# Reworking a minibinder against a Bacillota cyclase, side chain by side chain

The target is a cyclase from Bacillota, and the chain shown may be one domain of it.

Target sequence: MKIIDLSYTIDKNCMTCGTPWHEKVKLAPLGTLATVGRNTHSITLGSHTGTHMDAPLHFLDRTAGIDQVDLDKICGSCQVVNMTHKGTGDIVSLQDVKPLAVTKRMLFRFDWFRHWQTTQFYKDFPFFSEDAARYLVDGGMRVLALDTPSPDTGAAIGKMDDSPVHKILLKSDVTIIEYLTNTDQLDLTKSHTIFPLPLKLRDCDGAPSRVIVLEE

Starting design, a 69-residue minibinder: MDVDFEKLTKEELKEYFDEVEDDSGLDDDGPDMYLDLFEEYYDDDDDNEEDYINLILILENFIAYVKSQ

Everything below, the structures as well as the gains and losses in binding, is a computed prediction, and none of it has been measured.

## Helix 2 beside K24, helix 3 beside C17 to T19

The first trial makes two edits to the binder, Y41W on helix 2 and I58T on helix 3. The pair is predicted to be harmless, about level with the start, so the start remains the running best. The binder's Y41 lies against the target's K24; W41 still does, and also reaches the target's N13. I58 sits against the target's G18, while the smaller, more polar T58 hardly meets it. The binder's N54 picks up a side-chain H-bond to the backbone of the target's T16. Perhaps the new contacts offset the lost one.

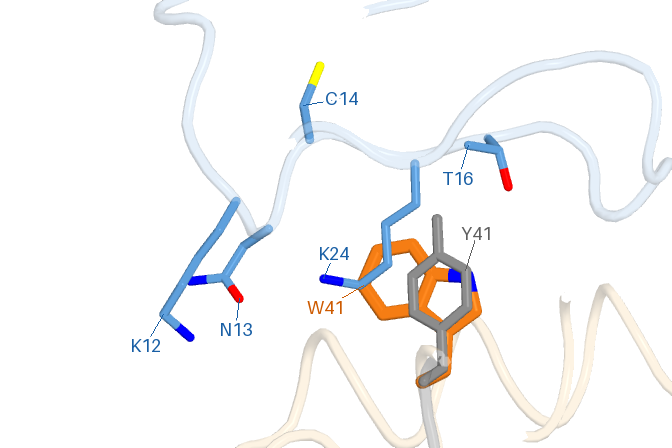
Close-up of Y41W, with the old side chain in gray, the new one in orange and the target's K12, N13, C14, T16 and K24 in blue. Only one of the repeated predictions is pictured each time, with dashes for its possible hydrogen bonds; the text goes by what most predictions agree on, which may be fewer bonds.

The second trial tries Y41E/N61Q, again on the starting design. By the score it is neither superior nor inferior, and the running best doesn't change. E41 stays against the target's K24 and adds a salt bridge to it, as an acid facing a lysine can. N61, on helix 3, starts with a side-chain H-bond to the backbone of the target's C17 and contacts with G18 and T19; Q61 keeps the contacts but loses the H-bond. Elsewhere the binder's D46 loses its salt bridge with the target's K12, and N48 its H-bond with N13. The likely reading is again a trade, with the new salt bridge paying for losses.

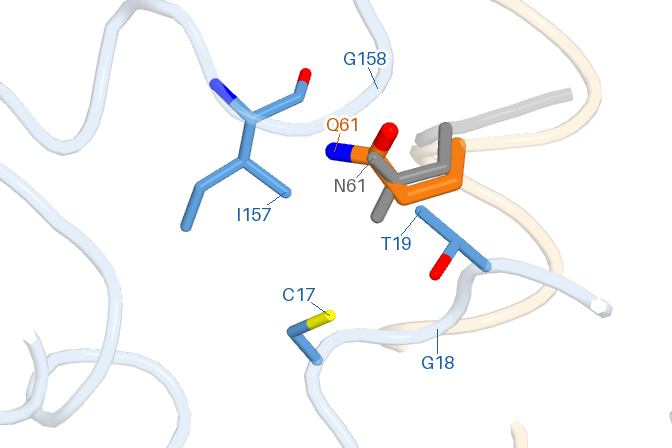
Close-up of N61Q, with the target's C17, G18, T19, I157 and G158.

## Helix 3 against T119 and Y122, helix 2 against P20 and K26

Next come four edits at once, L37M/L57H/E60D/N61Y. The set is predicted to be harmful and is dropped. In the running best, L37 sits on the target's T19, L57 fills in against T119 and Y122, E60 forms a salt bridge with K123, and N61 H-bonds to the backbone of C17. The variant's placement on the target can't be trusted, so its new contacts are unknown. One plausible problem is L57H, which puts a more polar ring where a greasy side chain meets Y122, but nothing here separates it from the other three.

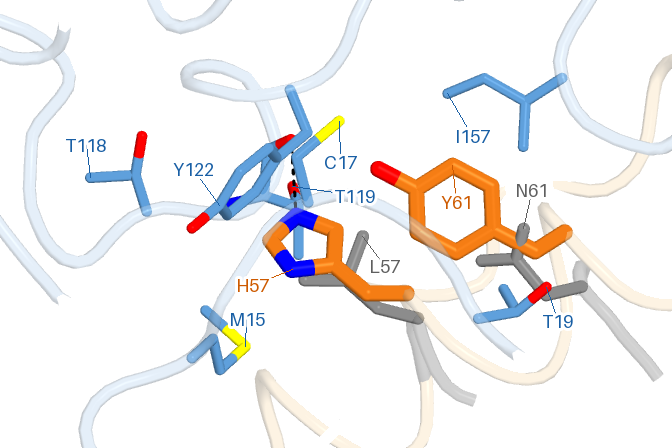
Close-up of N61Y and L57H, with the target's M15, C17, T19, T118, T119, Y122 and I157.

The fourth trial is L57M/I58D, two neighbors on helix 3. It is inferior by the score, and the running best stands. L57 touches the target's T119 and Y122, and I58 rests on G18. No reliable pose comes out for the variant. I58D swaps a nonpolar side chain for a charged one with no basic partner among the contacts of I58, which may be the costlier half. Still, L57M is also in the mix, and the two can't be told apart.

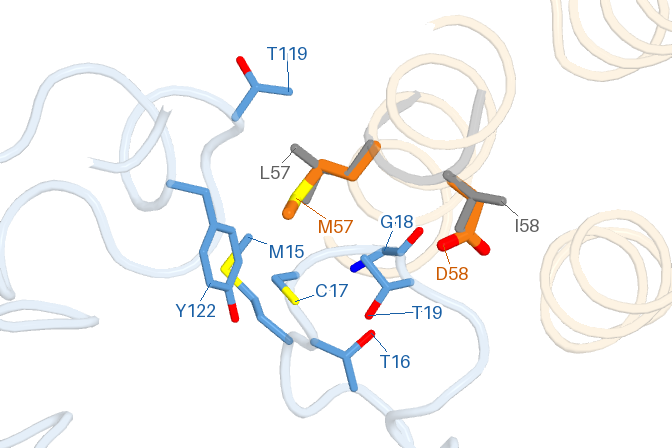
Close-up of L57M and I58D, with the variant laid onto the earlier design's pose and the target's M15, T16, C17, G18, T19, T119 and Y122 drawn.

Trial five moves to helix 2 with Y34V/E40Q. This pair is also predicted to be harmful, so neither edit is kept. Y34 lies on the target's P20, and valine is smaller and not aromatic. E40 has a mixed position: it is near the target's E23, a like charge, but forms a salt bridge with K26. Glutamine would ease the first and give up the second. The variant's pose is too uncertain to read, but the result fits the idea that the acid at 40 is worth more than the repulsion costs.

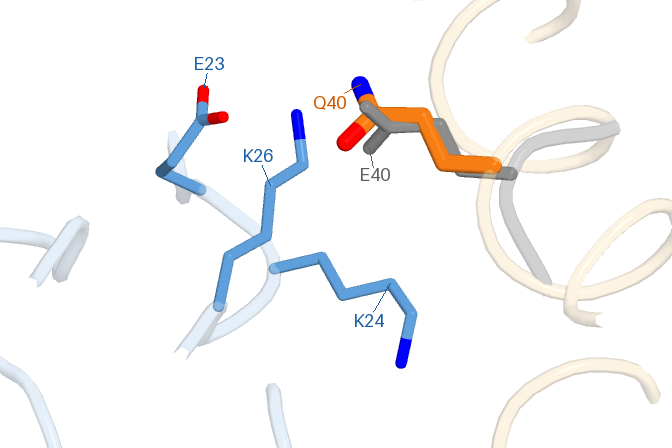
Close-up of E40Q, with the target's E23, K24 and K26.

The sixth trial pairs a loop edit with a helix 3 edit, D44R/I58S. By the score it is inferior, and the running best carries on unchanged. D44 forms a salt bridge with the target's K24, so an arginine there sets positive against positive. That is the simplest inference for the loss. I58S also shrinks the contact at G18, though the similar I58T is tolerated in the first trial alongside Y41W. The model doesn't settle on a dependable position for this variant.

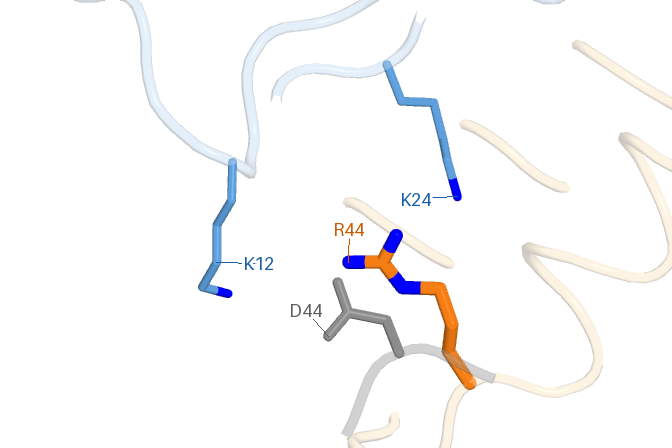
Close-up of D44R, with the target's K12 and K24.

## The start of helix 3, near N13 and Q117

Trial seven edits D47N/E50Q, one in the acidic loop and one at the start of helix 3. The pair is superior by the score and becomes the running best. D47 has no lasting contact with the target, and neither does N47. E50 lies against the target's N13 and Q117, and Q50 keeps both. A neutral amide may simply suit these two neutral, polar neighbors better than a charge does. In the new model the binder's D51 forms a salt bridge with the target's K24, and N61 adds an H-bond to the backbone of G18. The two edits aren't tested apart.

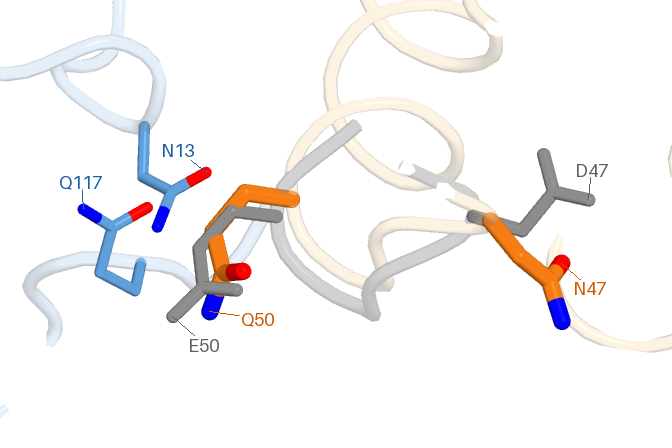
Close-up of E50Q and D47N, with the target's N13 and Q117.

With those edits in place, the eighth trial tries N54S/L57Q. It is predicted to be harmful, and the running best holds. N54 only grazes the target's M15 and T16, so there is little for serine to lose. L57 has more at stake, with contacts to T119 and Y122, and glutamine brings polarity to a largely nonpolar position. That makes L57Q the likelier cause, as an inference only, since the variant has no trustworthy pose.

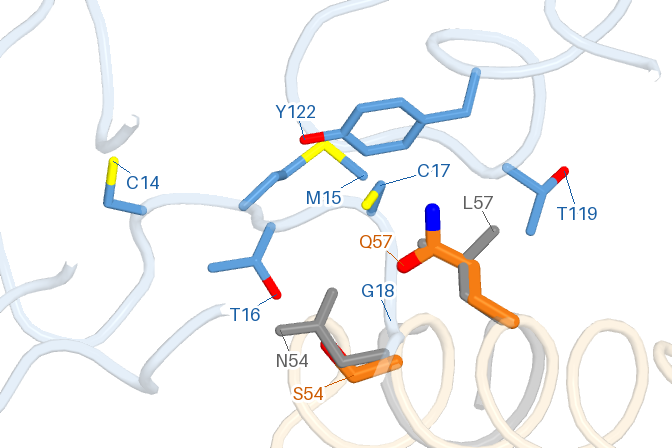
Close-up of L57Q and N54S, with the target's C14, M15, T16, C17, G18, T119 and Y122.

Trial nine is D44T/L57H. The result is inferior by the score, and both edits are discarded. Threonine can't replace the charge that D44 offers the target's K24, and histidine is again more polar than the leucine that meets T119 and Y122. Either could account for the drop; the trial can't say which, and the predicted complex is too unsure to show new contacts.

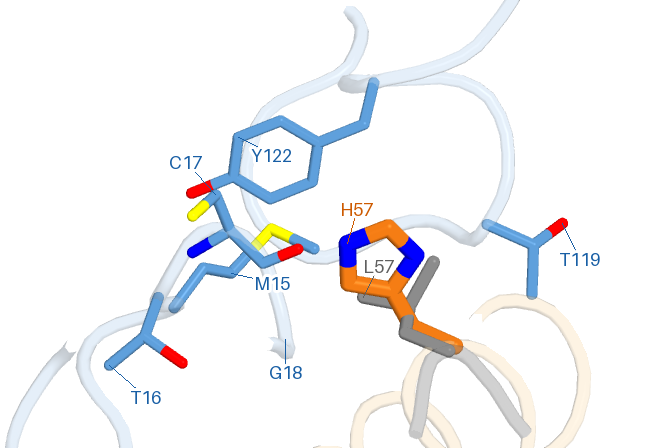
Close-up of L57H, with the target's M15, T16, C17, G18, T119 and Y122.

The tenth trial combines F17L, on helix 1, with D51N, on helix 3. Predicted binding hardly moves, so the pair counts as harmless and the running best stays. Residue 17 doesn't hold on to the target in either form. D51 has a salt bridge with the target's K24, while N51 has only slight contact there. Losing that charge pair at so little cost suggests it contributes little, perhaps because the binder's D44 also pairs with K24.

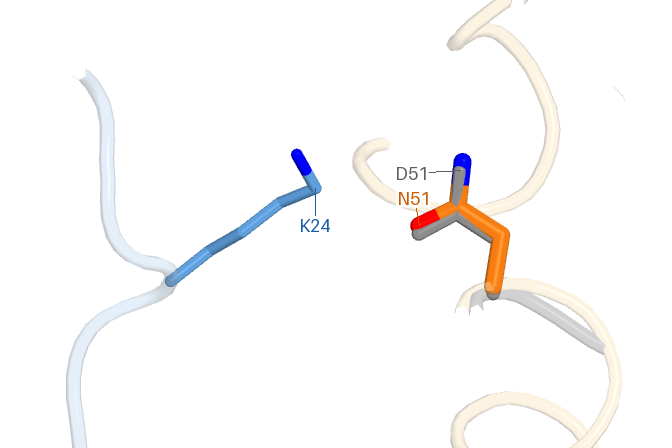
Close-up of D51N, with the target's K24.

## The acidic loop facing K12 and K24

Trial eleven changes two loop acids, D44K/D46L. It is far inferior by the score, and the running best is kept. D44 pairs with the target's K24 and D46 with K12. The first edit sets lysine against lysine, and the second removes a charge altogether. Losing both attractions at once is a reasonable explanation for a drop this large, although no confident model of the variant exists to confirm it.

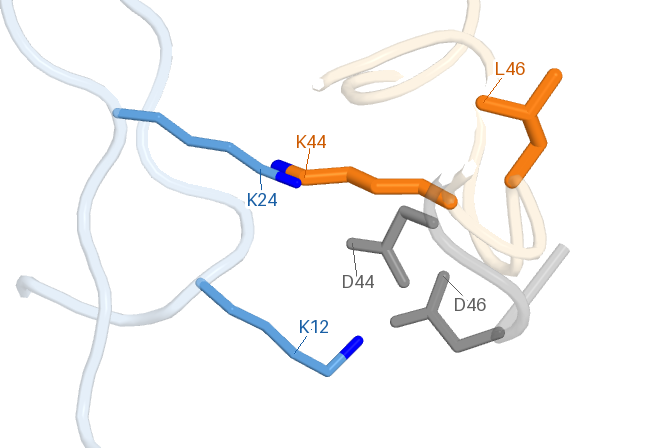
Close-up of D44K and D46L, with the variant laid onto the earlier design's pose and the target's K12 and K24 drawn.

Trial twelve spreads four edits across the interface, E6I/N48R/L57F/N61D. The set is predicted to be very harmful and goes no further. E6 H-bonds to the target's T119, N48 to N13, and N61 to the backbone of C17 and G18, while L57 covers T119 and Y122. Isoleucine has no polar side-chain group to replace the H-bond of E6, which is one likely cost among several. The variant's binding position is unresolved, and the blame can't be divided.

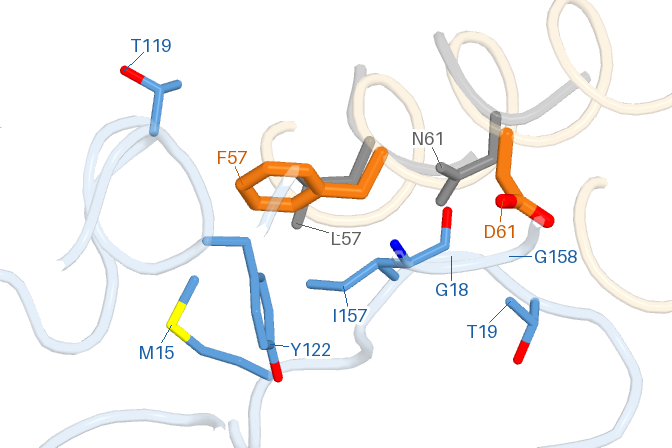
Close-up of L57F and N61D, with the target's M15, G18, T19, T119, Y122, I157 and G158.

Trial thirteen returns to helix 3 with D51N/N61D. This time the change is predicted to be harmless, and the running best is unchanged. N51 only brushes the target's N13 and K24. D61 loses the H-bonds to the backbone of C17 and G18 but still rests on G18. The binder's L37 lets go of G18 and T19, whereas N54 gains contact with T16 and an H-bond to the backbone of C14. Gains near T16 may balance the losses. N61D being tolerated here hints that it isn't the main fault in the previous set.

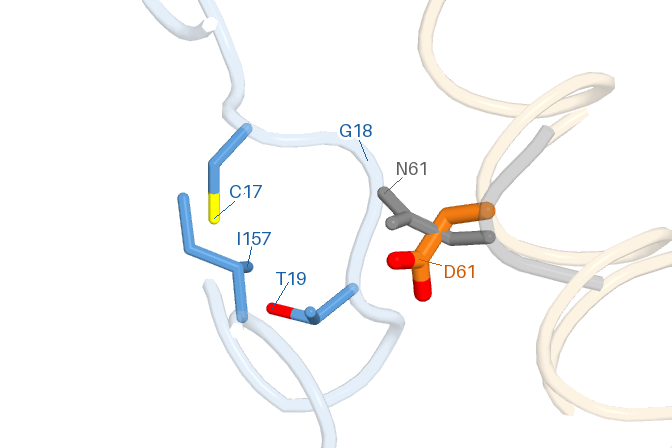
Close-up of N61D, with the target's C17, G18, T19 and I157.

Trial fourteen is L37R/E40Y/Y41Q/D46Y. By the score it is far inferior, and the running best remains. Before the edits, L37 lies on the target's G18 and T19, E40 pairs with K26, Y41 covers K24, and D46 pairs with K12. The set removes two acids that face lysines and adds an arginine nearby, so a poorer charge match is the natural inference. No usable pose is available, and no single edit can be singled out.

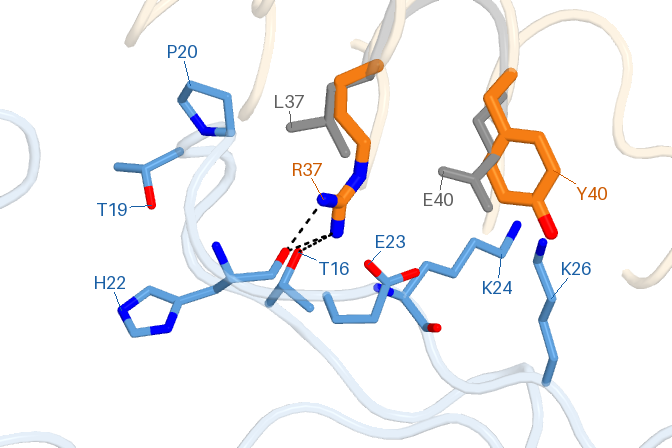
Close-up of L37R and E40Y, with the target's T16, T19, P20, H22, E23, K24 and K26.

## The stretch from M15 to H22

Trial fifteen edits L37F on helix 2 and N54Q on helix 3. The pair is far superior by the score and becomes the running best. L37 touches the target's G18 and T19; F37, larger and aromatic, touches those plus T16, P20 and H22. N54 has only light contact with M15 and T16, while the longer Q54 sits firmly against both and H-bonds to T16 through its side chain and its backbone. The binder loses D51's salt bridge with K24 and N61's H-bond to the backbone of G18. Greater reach at both positions probably outweighs that, but how much each edit gives is unknown.

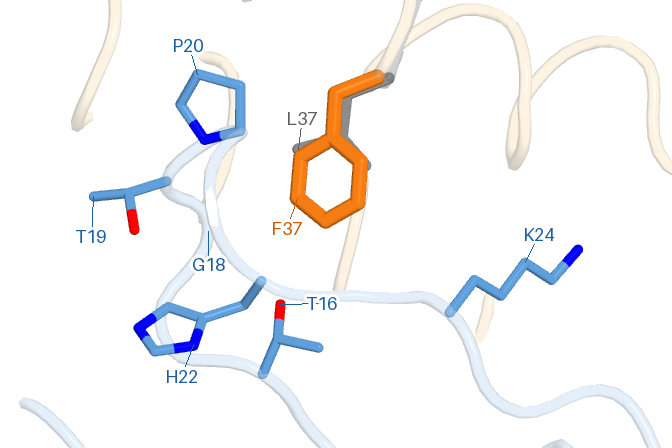
Close-up of L37F, with the target's T16, G18, T19, P20, H22 and K24.

Trial sixteen builds on that design with E21D/G30I/D32E/D51N. It is superior by the score, and all four edits are carried forward. The contacts don't explain why. Positions 21, 30 and 32 have no stable contact with the target before or after, and residue 51 only skims K24 in both forms. The binder's E40 even loses a backbone H-bond to K24. D51N is about neutral in two earlier pairs, so it is not an obvious source of the gain.

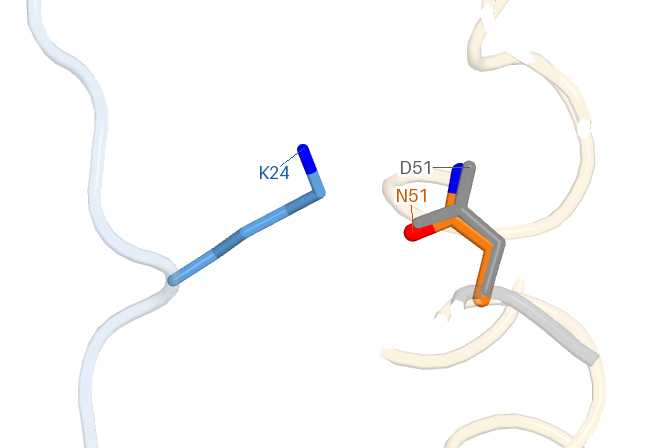
Close-up of D51N, with the target's K24.

Trial seventeen tries Y41F/L57F/I58N/N61M. It is predicted to be very harmful, and the running best stays put. Here the model does give a clear pose, and most contacts survive: F41 on the target's K24, F57 on T119 and Y122 with M15 added, N58 on G18, and M61 on G18, T19 and I157. M61 can't keep the H-bond that N61 makes to the backbone of C17, but N61Q loses it too in a harmless pair. The listed contacts therefore leave the size of this drop unexplained.

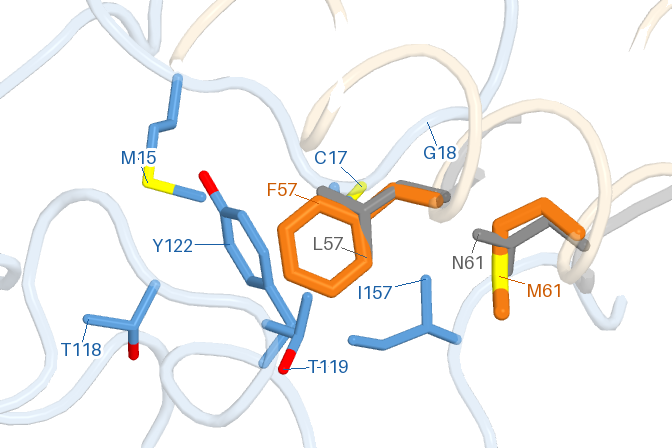
Close-up of L57F and N61M, with the target's M15, C17, G18, T118, T119, Y122 and I157.

Trial eighteen is Y34W/D46Q/Q50M/Q54K. The set is far inferior by the score, and none of it is kept. Y34 lies on the target's P20, D46 pairs with K12, Q50 sits by N13 and Q117, and Q54 H-bonds to T16. Losing the acid opposite K12 is one likely cost, but each edit disturbs an existing contact, and the variant can't be placed with confidence.

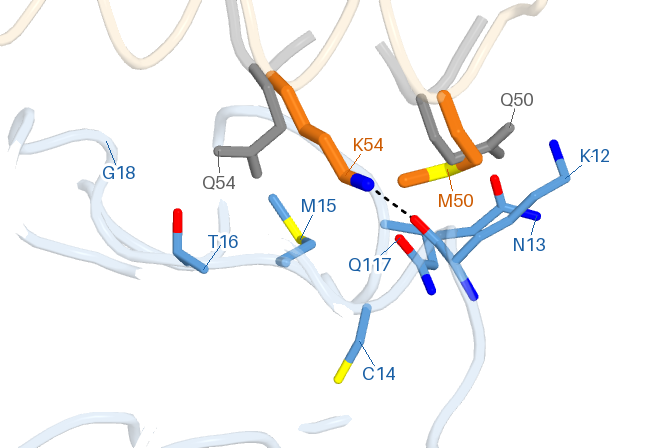
Close-up of Q54K and Q50M, with the target's K12, N13, C14, M15, T16, G18 and Q117.

## The complete interface

The overall best is the design from trial sixteen, predicted to bind far better than the start. It carries E21D, G30I, D32E, L37F, D47N, E50Q, D51N and N54Q.

Final design: MDVDFEKLTKEELKEYFDEVDDDSGLDDDIPEMYLDFFEEYYDDDDNNEQNYIQLILILENFIAYVKSQ

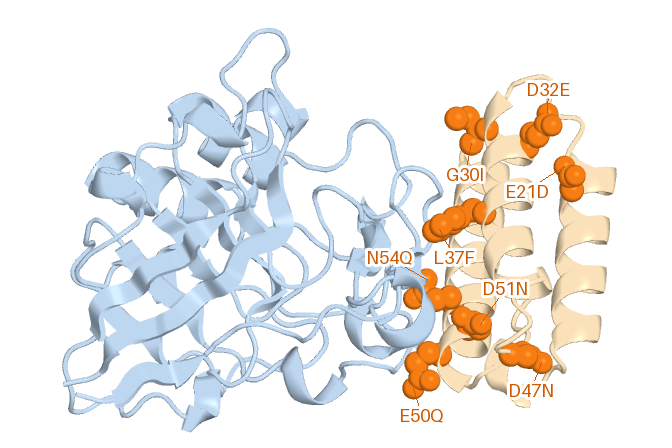
The whole final complex, with the target in pale blue, the binder in pale orange and the side chains that differ from the start as orange spheres.

What does this target want from a binder? Mostly, the predictions favor acids facing its lysines. Binder positions 44 and 46 should stay acidic opposite K24 and K12, and position 40 opposite K26, despite E23 nearby. Every edit that removes one of these charges lands in a losing set, though always with company. Position 51 is more relaxed: asparagine is tolerated there.

Around T16 to H22, the predictions favor a large aromatic at 37 and a long, neutral, polar side chain at 54. They arrive together, so their shares are unknown. Methionine or arginine at 37, and serine or lysine at 54, appear only in losing sets. At 50, glutamine beside N13 and Q117 looks like a good choice, and methionine a doubtful one.

On the T119 and Y122 side, leucine at 57 is the safe option, since methionine, histidine, glutamine and phenylalanine all come up only in sets that lose. Tyrosine at 34, against P20, has a similar record: neither valine nor tryptophan survives. Position 58 accepts threonine in one pair, but aspartate, serine and asparagine sit in losing sets. Positions 41 and 61 are more forgiving: tryptophan or glutamate at 41, and glutamine or aspartate at 61, can each be harmless in the right company.

The main things to avoid are basic side chains facing K12, K24 and K26, and polar or charged replacements for L57.